# Substitutions in a minibinder against an ACT domain-containing protein

The starting design is a 63-residue minibinder with four strands, an acidic loop and a helix. It sits edge to edge with a strand of its target, an ACT domain-containing protein from a Syntrophobacteraceae bacterium. All structures and binding outcomes here are computed, not measured.

Target sequence: MRMAMPADSRILEILRQVGAAEPASIKLTKILQSPEQDFFAFSLAAGKSKELSRILDQLARSSVNVRFFNSHLGSKDQVRIQLCIDADSHMDAIRFFQAEENAGNLESLHHRLGVRILSLYPFSGEAKVAERLLSMLRFQNIKILGLNCATSVISCVIPTCDCELATASLRRTFIFP

Starting binder: EFELFESKKGTFTFESKSGSSLTLNDDGSFSISFNDDGDDDDDDDEKIFLKIIKEFYKEKKKQ

Computed backbone of the complex, before any changes:
């Protein structure tokens, strides 16, 4: 079988030959792409958990939906937070978070406008779904800002400019009903 | 190089020098945050996090 194959077919055949297409066809119920989001990351000093609650309450009072949320307890008991809000929210989120940083309520504020959340819903179990997702994104040289693997959904945050490639690649990688 | 913390019983965080973090929870969930300021450091962190996640699921399967 020495026929010339399209690049996609050749890549799949190579992966199959080296066992990278190991066993399981992984089935998803669906993949959803969020509306455009703005991404914010910041740190809270030790003992500042009440400040996080207050910030989230203020976002909720402004009818701002937080569609992605990560927290990590790191060194020195600081907490690193990542979150996404709709890019078309009525609130000026950049000003809000900068005012919180200026007041000393959070530190190391970073933001990136123009991201989207891709959410993968496993059909019968999420083992290997996250591994396969990360491997595929790395193969395509798509860098993510964050990922959350919950019990029934795996979500990742990527720049909007990478979403069409990522979605197309995911639909070739996973099986759908 | 990574620092490992047990933040709550059964919850572990791996923090890289470049600022990336992986948190593994006792219920099998996890989250990853990458620092958006490094060029090549994130590629190495991602590879290591993938290995840790693979081992995490192997240990859960043995239970």

In binder strand 4, F30, I32 and F34 form backbone hydrogen bonds with target C149, L147 and L145, respectively, while S33 hydrogen-bonds to target H72 and Q82. Strands 1 to 3 meet target residues H72 to S75, and the binder helix lies along target E131, L134 and R138.

Each step modifies the best design so far, called the reference, and is compared with it. Substitutions are always in the binder.

## L22→F/F34→Y

Should L22→F/F34→Y be made, recognition of the target is predicted to continue essentially unaltered. F22, in strand 3, only grazes target H72, as leucine does. Y34 keeps the phenylalanine's packing against target I144 and L145 and adds a backbone hydrogen bond to Q82. The pose shifts, trading some contacts for others, and the starting design remains the reference.

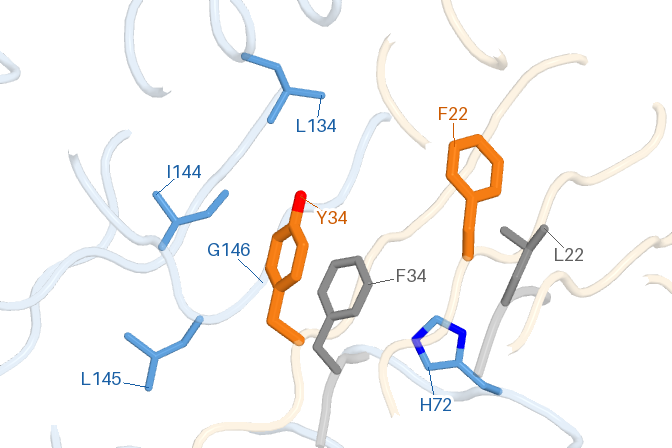
F34→Y and L22→F near target H72, I144 and L145, with old side chains gray, new ones orange and target residues blue. Here and below, any dashes link polar atoms that lie close in one sampled model; the text goes by what most predictions agree on, which may be fewer bonds.

## F34→Y/E46→Y

Against the target, F34→Y/E46→Y makes for a binder of much the same predicted strength. Y34 preserves the strand pairing. In the helix, E46 touches only target R138, whereas Y46 also covers L134 and I144. The wider contact brings no evident gain, and the pair is not kept.

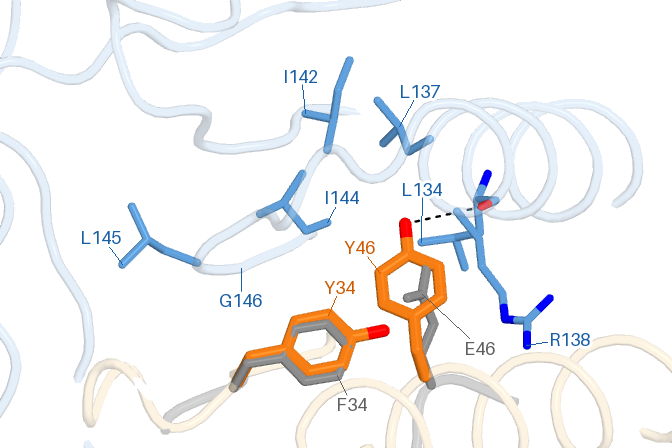
F34→Y and E46→Y beside target L134, R138, I144 and L145.

## F30→M/S33→N

For predicted binding, F30→M/S33→N is very harmful. M30 retains the backbone bond to target C149 but loses the ring's packing on A130 and L147. N33 hydrogen-bonds to target N70 and H72 instead of H72 and Q82, and the pose moves. A flexible methionine may fill this hydrophobic site poorly, though either substitution could be responsible.

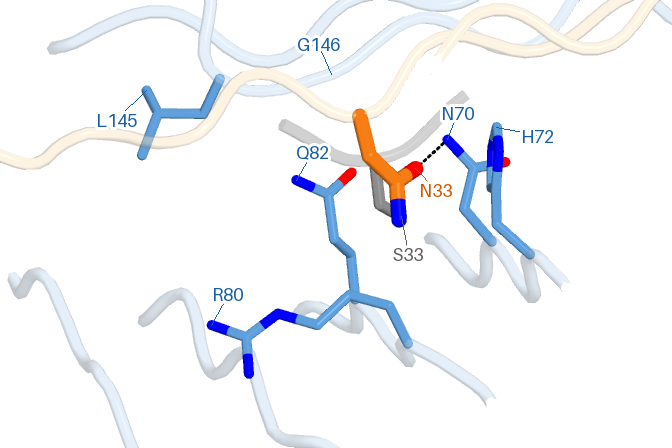
S33→N among target N70, H72 and Q82.

## E15→Q/L50→Y

The computed affinity with E15→Q/L50→Y shows no real departure from the reference. Q15, in strand 2, gives up the glutamate's hydrogen bonds to target S75. Y50, in the helix, still rests on target L134 but no longer on E131. The lost contacts appear dispensable, and the reference stands.

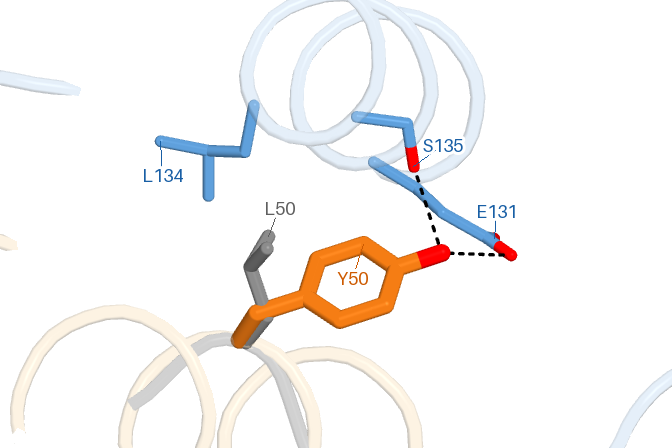
L50→Y near target E131, L134 and S135, with the old binder laid onto the new pose.

## T13→I/T23→Q/F30→Y

Modeling suggests that, upon T13→I/T23→Q/F30→Y, the binder loses much of its affinity. I13, like threonine, hardly reaches target L73, and Y30 keeps the phenylalanine's contacts. Q23 lies against target H72 without the threonine's hydrogen bond. As the pose shifts, binder S33 also loses its bond to H72, while S21 and S31 gain bonds to it. This rearrangement may contribute, but no single cause is isolated.

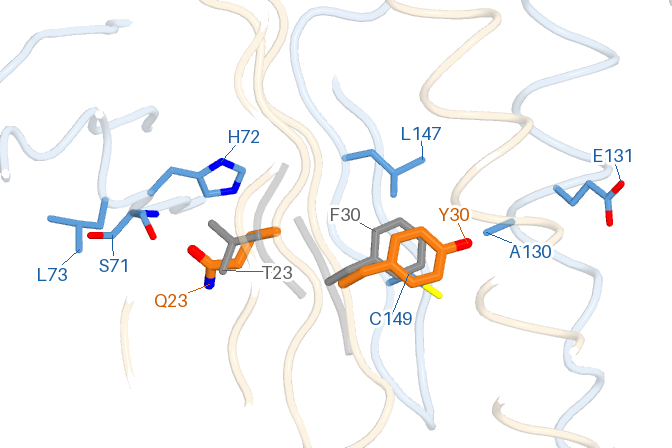
F30→Y and T23→Q with target H72, A130, L147 and C149.

## L22→Q/S33→E

With L22→Q/S33→E, recognition of the target is expected to deteriorate sharply, and no reliable pose emerges. Glutamate puts a longer, charged side chain where serine fits against target H72 and Q82. L22 has little target contact to lose, but strand side chains alternate sides, so with neighbors 21 and 23 facing the target it may support the binder's own core. Glutamine would suit that role poorly.

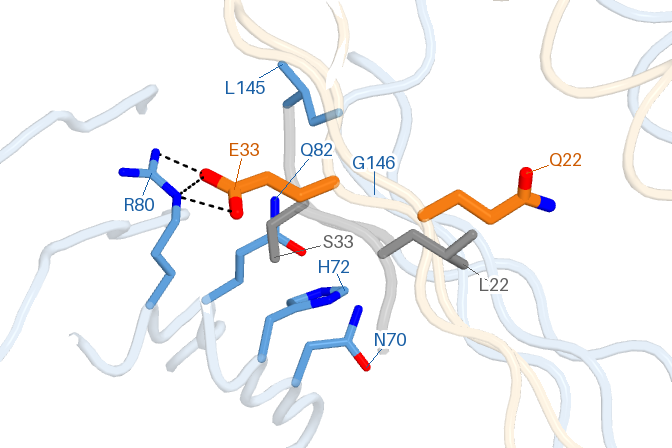
S33→E and L22→Q near target N70, H72 and Q82.

## S29→E/S33→N

S29→E/S33→N makes for a worse binder in the prediction. S29, in strand 4, only skims the target, while E29 packs against A150 and hydrogen-bonds to T151. N33 again exchanges the bond to target Q82 for one to N70. Since both asparagine variants decline, position 33 is the likelier cause, and the added contacts do not compensate.

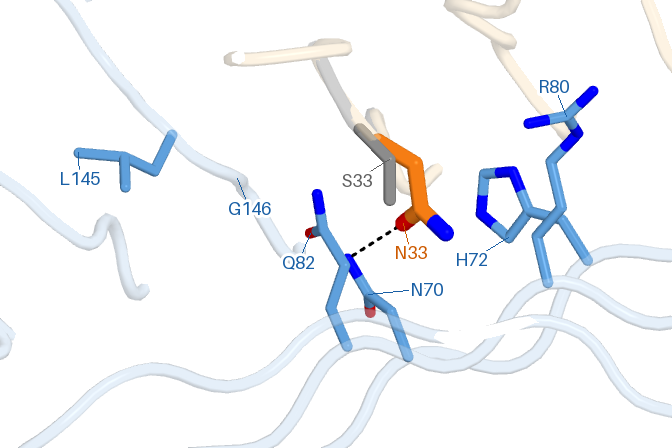
S33→N beside target N70, H72 and Q82.

## E3→D/F5→Y/F30→R

For modeled binding, E3→D/F5→Y/F30→R is severely detrimental, leaving no trustworthy pose. In strand 1 of the reference, E3 is marginal and F5 covers target G74 and S75. The most drastic change is R30, which brings a charge to the nonpolar patch of target A130, L147 and C149. That mismatch is a plausible cause, though it is not tested alone.

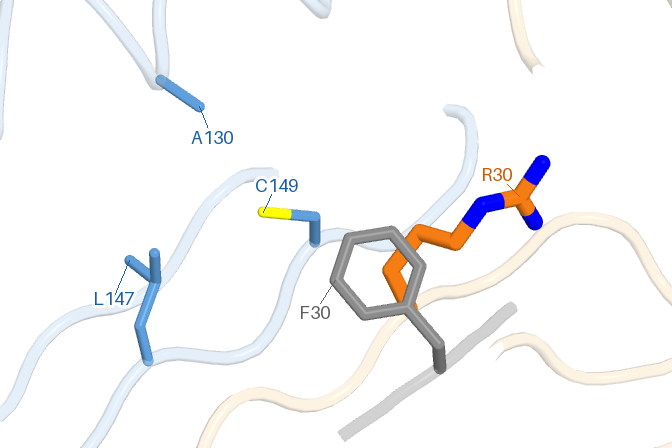
F30→R at target A130, L147 and C149.

## L22→Q/F30→H/D39→E

Predicted affinity with L22→Q/F30→H/D39→E declines steeply from the reference, and the binder cannot be placed with confidence. D39→E conserves the charge of a loop residue at the edge of contact with target K143. The other substitutions make hydrophobic positions polar, which could weaken both the binder's core and its packing on target A130 and L147.

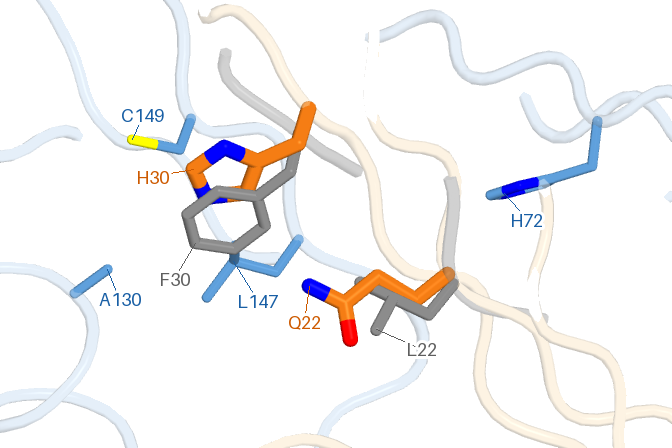
F30→H and L22→Q with target H72, A130, L147 and C149, the variant laid onto the earlier design's pose.

## L22→N/L50→E/K54→R

Modeling suggests that L22→N/L50→E/K54→R costs the binder a great deal of affinity, again with no dependable pose. In the reference, L50 lies on target E131 and L134, and K54 forms a salt bridge with E131. Arginine keeps that positive charge, but E50 would set one acid beside another. Position 22 also turns polar again, so there are two credible explanations.

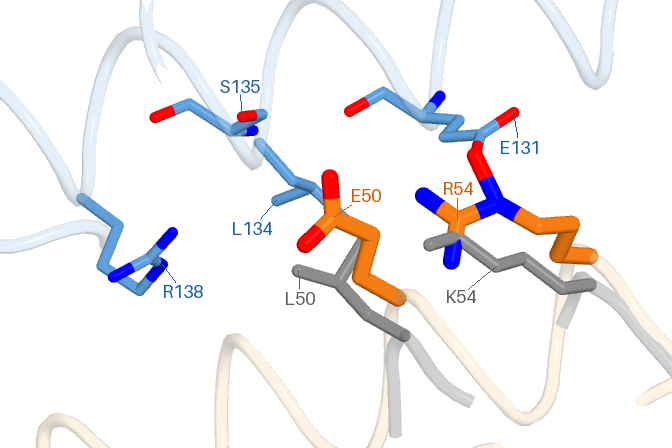
L50→E and K54→R facing target E131, L134 and R138.

## E3→S/S7→D/S33→Y

Should E3→S/S7→D/S33→Y be made, predicted recognition deteriorates. S3 has no stable target contact, and D7 touches target L73 as serine does. Y33 reaches target F39 and A41 and still packs on Q82, but forfeits the serine's hydrogen bonds. The pose shifts, and binder E15 and T23 lose their bonds to target S75 and H72. The ring may be too bulky for the original arrangement.

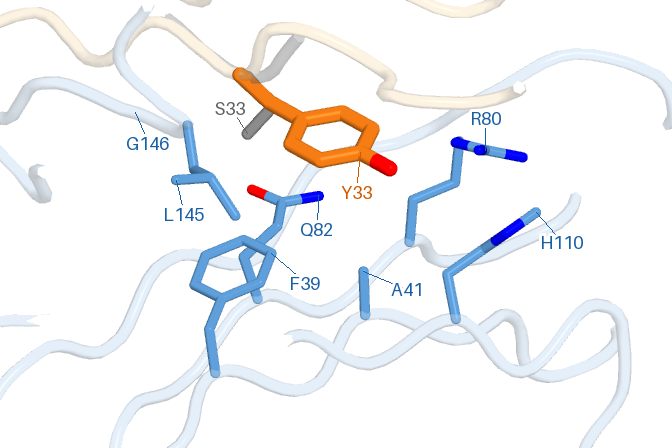
S33→Y near target F39, A41 and Q82.

## S31→L/F34→I

S31→L/F34→I makes for a practically unchanged binder in the model. Position 31, in strand 4, moves its contact from target N148 to N70 and H72. I34 keeps the packing on target I144 and L145, so a ring seems unnecessary there. Binder T23 and S33 lose their hydrogen bonds to target H72 without an evident net penalty. The reference is retained.

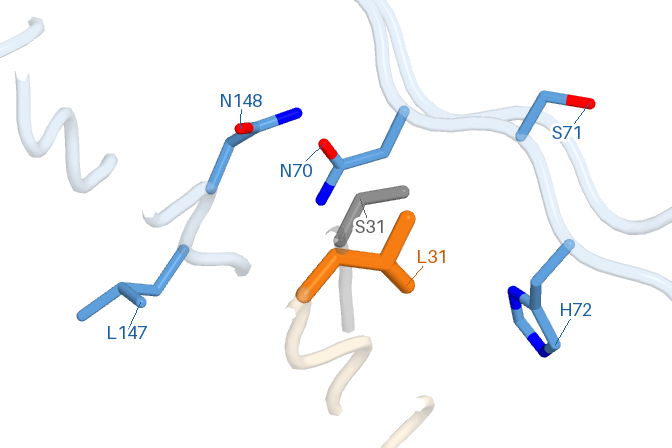
S31→L beside target N70, H72 and N148.

## T13→V/S31→V

For predicted binding, T13→V/S31→V is highly damaging. V13 remains peripheral to target L73, and V31 contacts N70 in place of N148. Binder T23 and S33 lose their bonds to target H72, but that also happens in the tolerated leucine variant. S33 additionally stops packing on H72, which may matter, yet the contacts do not fully explain so large a drop.

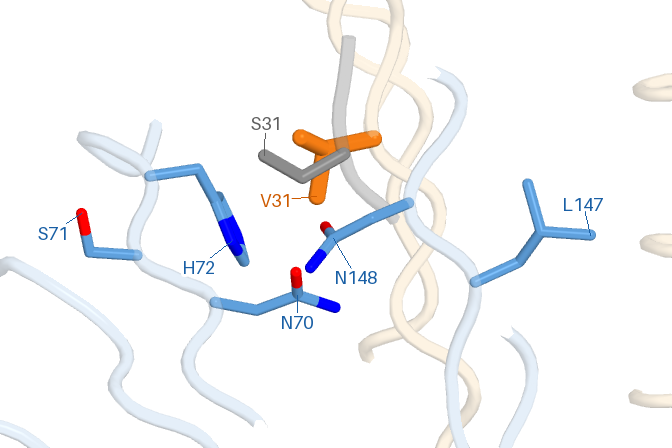
S31→V near target N70, H72 and N148.

## F30→Y/F34→Y/E46→D

Computed affinity with F30→Y/F34→Y/E46→D improves on the reference. Y30 keeps target L147 and C149, though not A130. Y34 extends its packing to target G146 and gains a backbone hydrogen bond to Q82. Where E46 merely touches target R138, the shorter D46 forms a salt bridge with it and packs on L134, as the pose shifts.

Both tyrosines have appeared before without a gain, which makes the new charge pair an attractive explanation, but the effect may need the combination. This design becomes the reference.

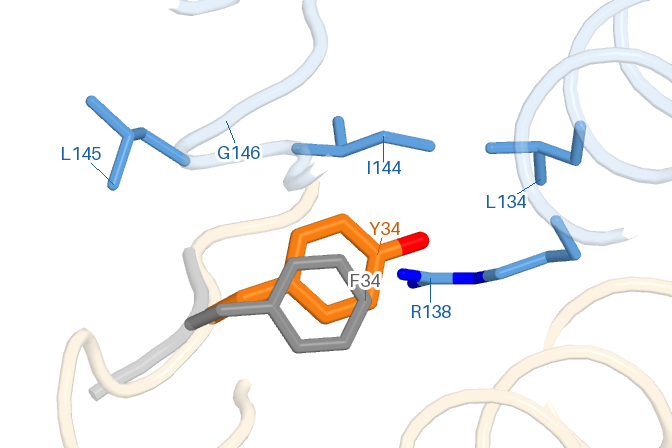
F34→Y among target L134, R138, I144, L145 and G146.

## S33→H/D46→Y

Modeling suggests that, upon S33→H/D46→Y, the binder loses affinity heavily and has no well-defined pose. Histidine replaces a serine that now hydrogen-bonds to target N70, H72 and Q82, and tyrosine removes the charge that pairs with R138. Y46 is tolerated in an earlier background, so crowding at position 33 is the stronger suspect, although both may contribute.

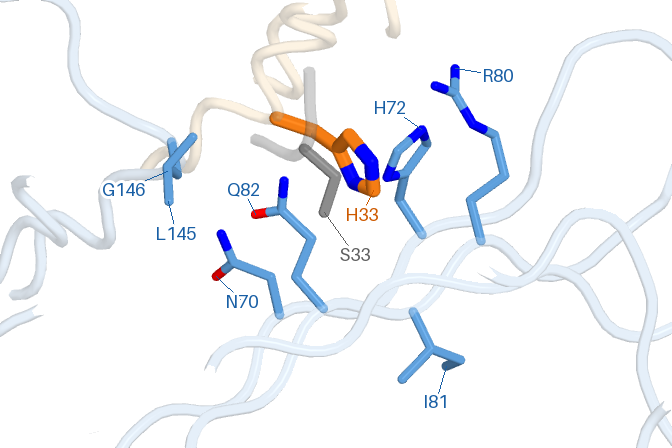
S33→H at target N70, H72 and Q82.

## S21→Y/S29→T

With S21→Y/S29→T, recognition of the target is predicted to improve. In strand 3, S21 contacts only target H72, while Y21 spans H72 and R80, both good partners for an aromatic ring. T29 packs on target A150, which serine scarcely reaches. Binder D39 and D42 also gain salt bridges to target K143, though some contacts, including binder Y30 with target L147, are lost. Fuller packing may explain the gain, and both substitutions enter the reference together.

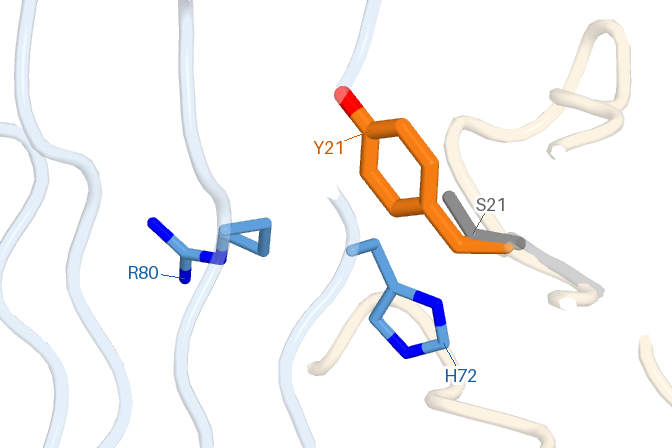
S21→Y beside target H72 and R80, with the old binder laid onto the new pose.

## S20→N/G38→N

S20→N/G38→N makes for a binder of about equal predicted affinity. Neither position 20 in strand 3 nor position 38 in the loop holds a lasting target contact, before or after, which probably explains the indifference. The pair is not carried forward.

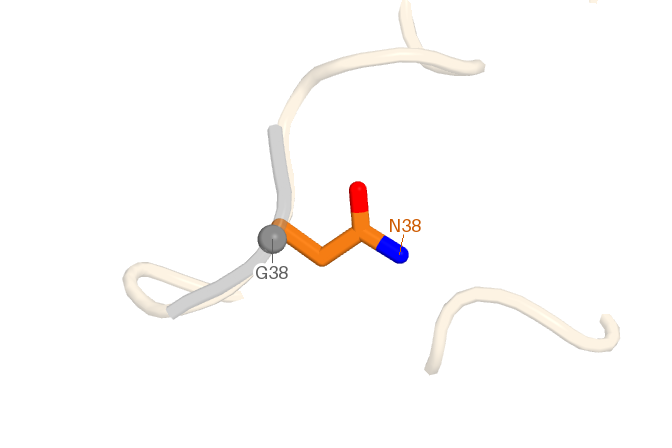
G38→N, with no target residue close enough to be drawn.

## The resulting design

The best design overall carries S21→Y/S29→T/F30→Y/F34→Y/E46→D. It has a confidently modeled interface and is predicted to bind better than the starting design.

Final binder: EFELFESKKGTFTFESKSGSYLTLNDDGTYSISYNDDGDDDDDDDDKIFLKIIKEFYKEKKKQ

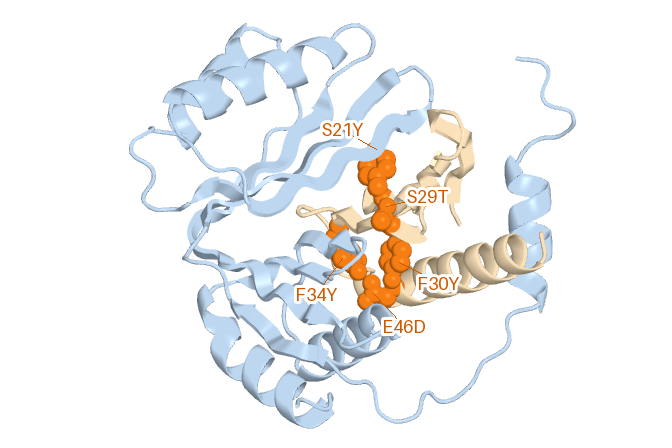
The final complex, with the target pale blue, the binder pale orange and side chains that differ from the start as orange spheres.

## What the predictions favor

The predictions favor an interface built on backbone pairing of binder positions 30, 32 and 34 with target C149, L147 and L145. Position 30 does best with phenylalanine or tyrosine, 32 is isoleucine throughout, and 34 accepts phenylalanine, tyrosine or isoleucine. Position 33 appears to need a small hydroxyl side chain among target N70, H72 and Q82, since every variant that enlarges it declines.

Around this strand, the favored design has tyrosine at 21 against target H72 and R80, threonine at 29 against A150, and threonines retained at 13 and 23. Its aspartates complement the target's basic patch, with D42, D43 and D46 meeting R138 and D39 and D42 meeting K143. Binder L50 covers target L134, and binder K54 pairs with target E131.

The modeled outcomes argue against polar residues at 22, methionine, histidine or arginine at 30, valine at 31 and an acid at 50. Each of these is seen only alongside other substitutions, so the warnings rest on combinations and chemistry.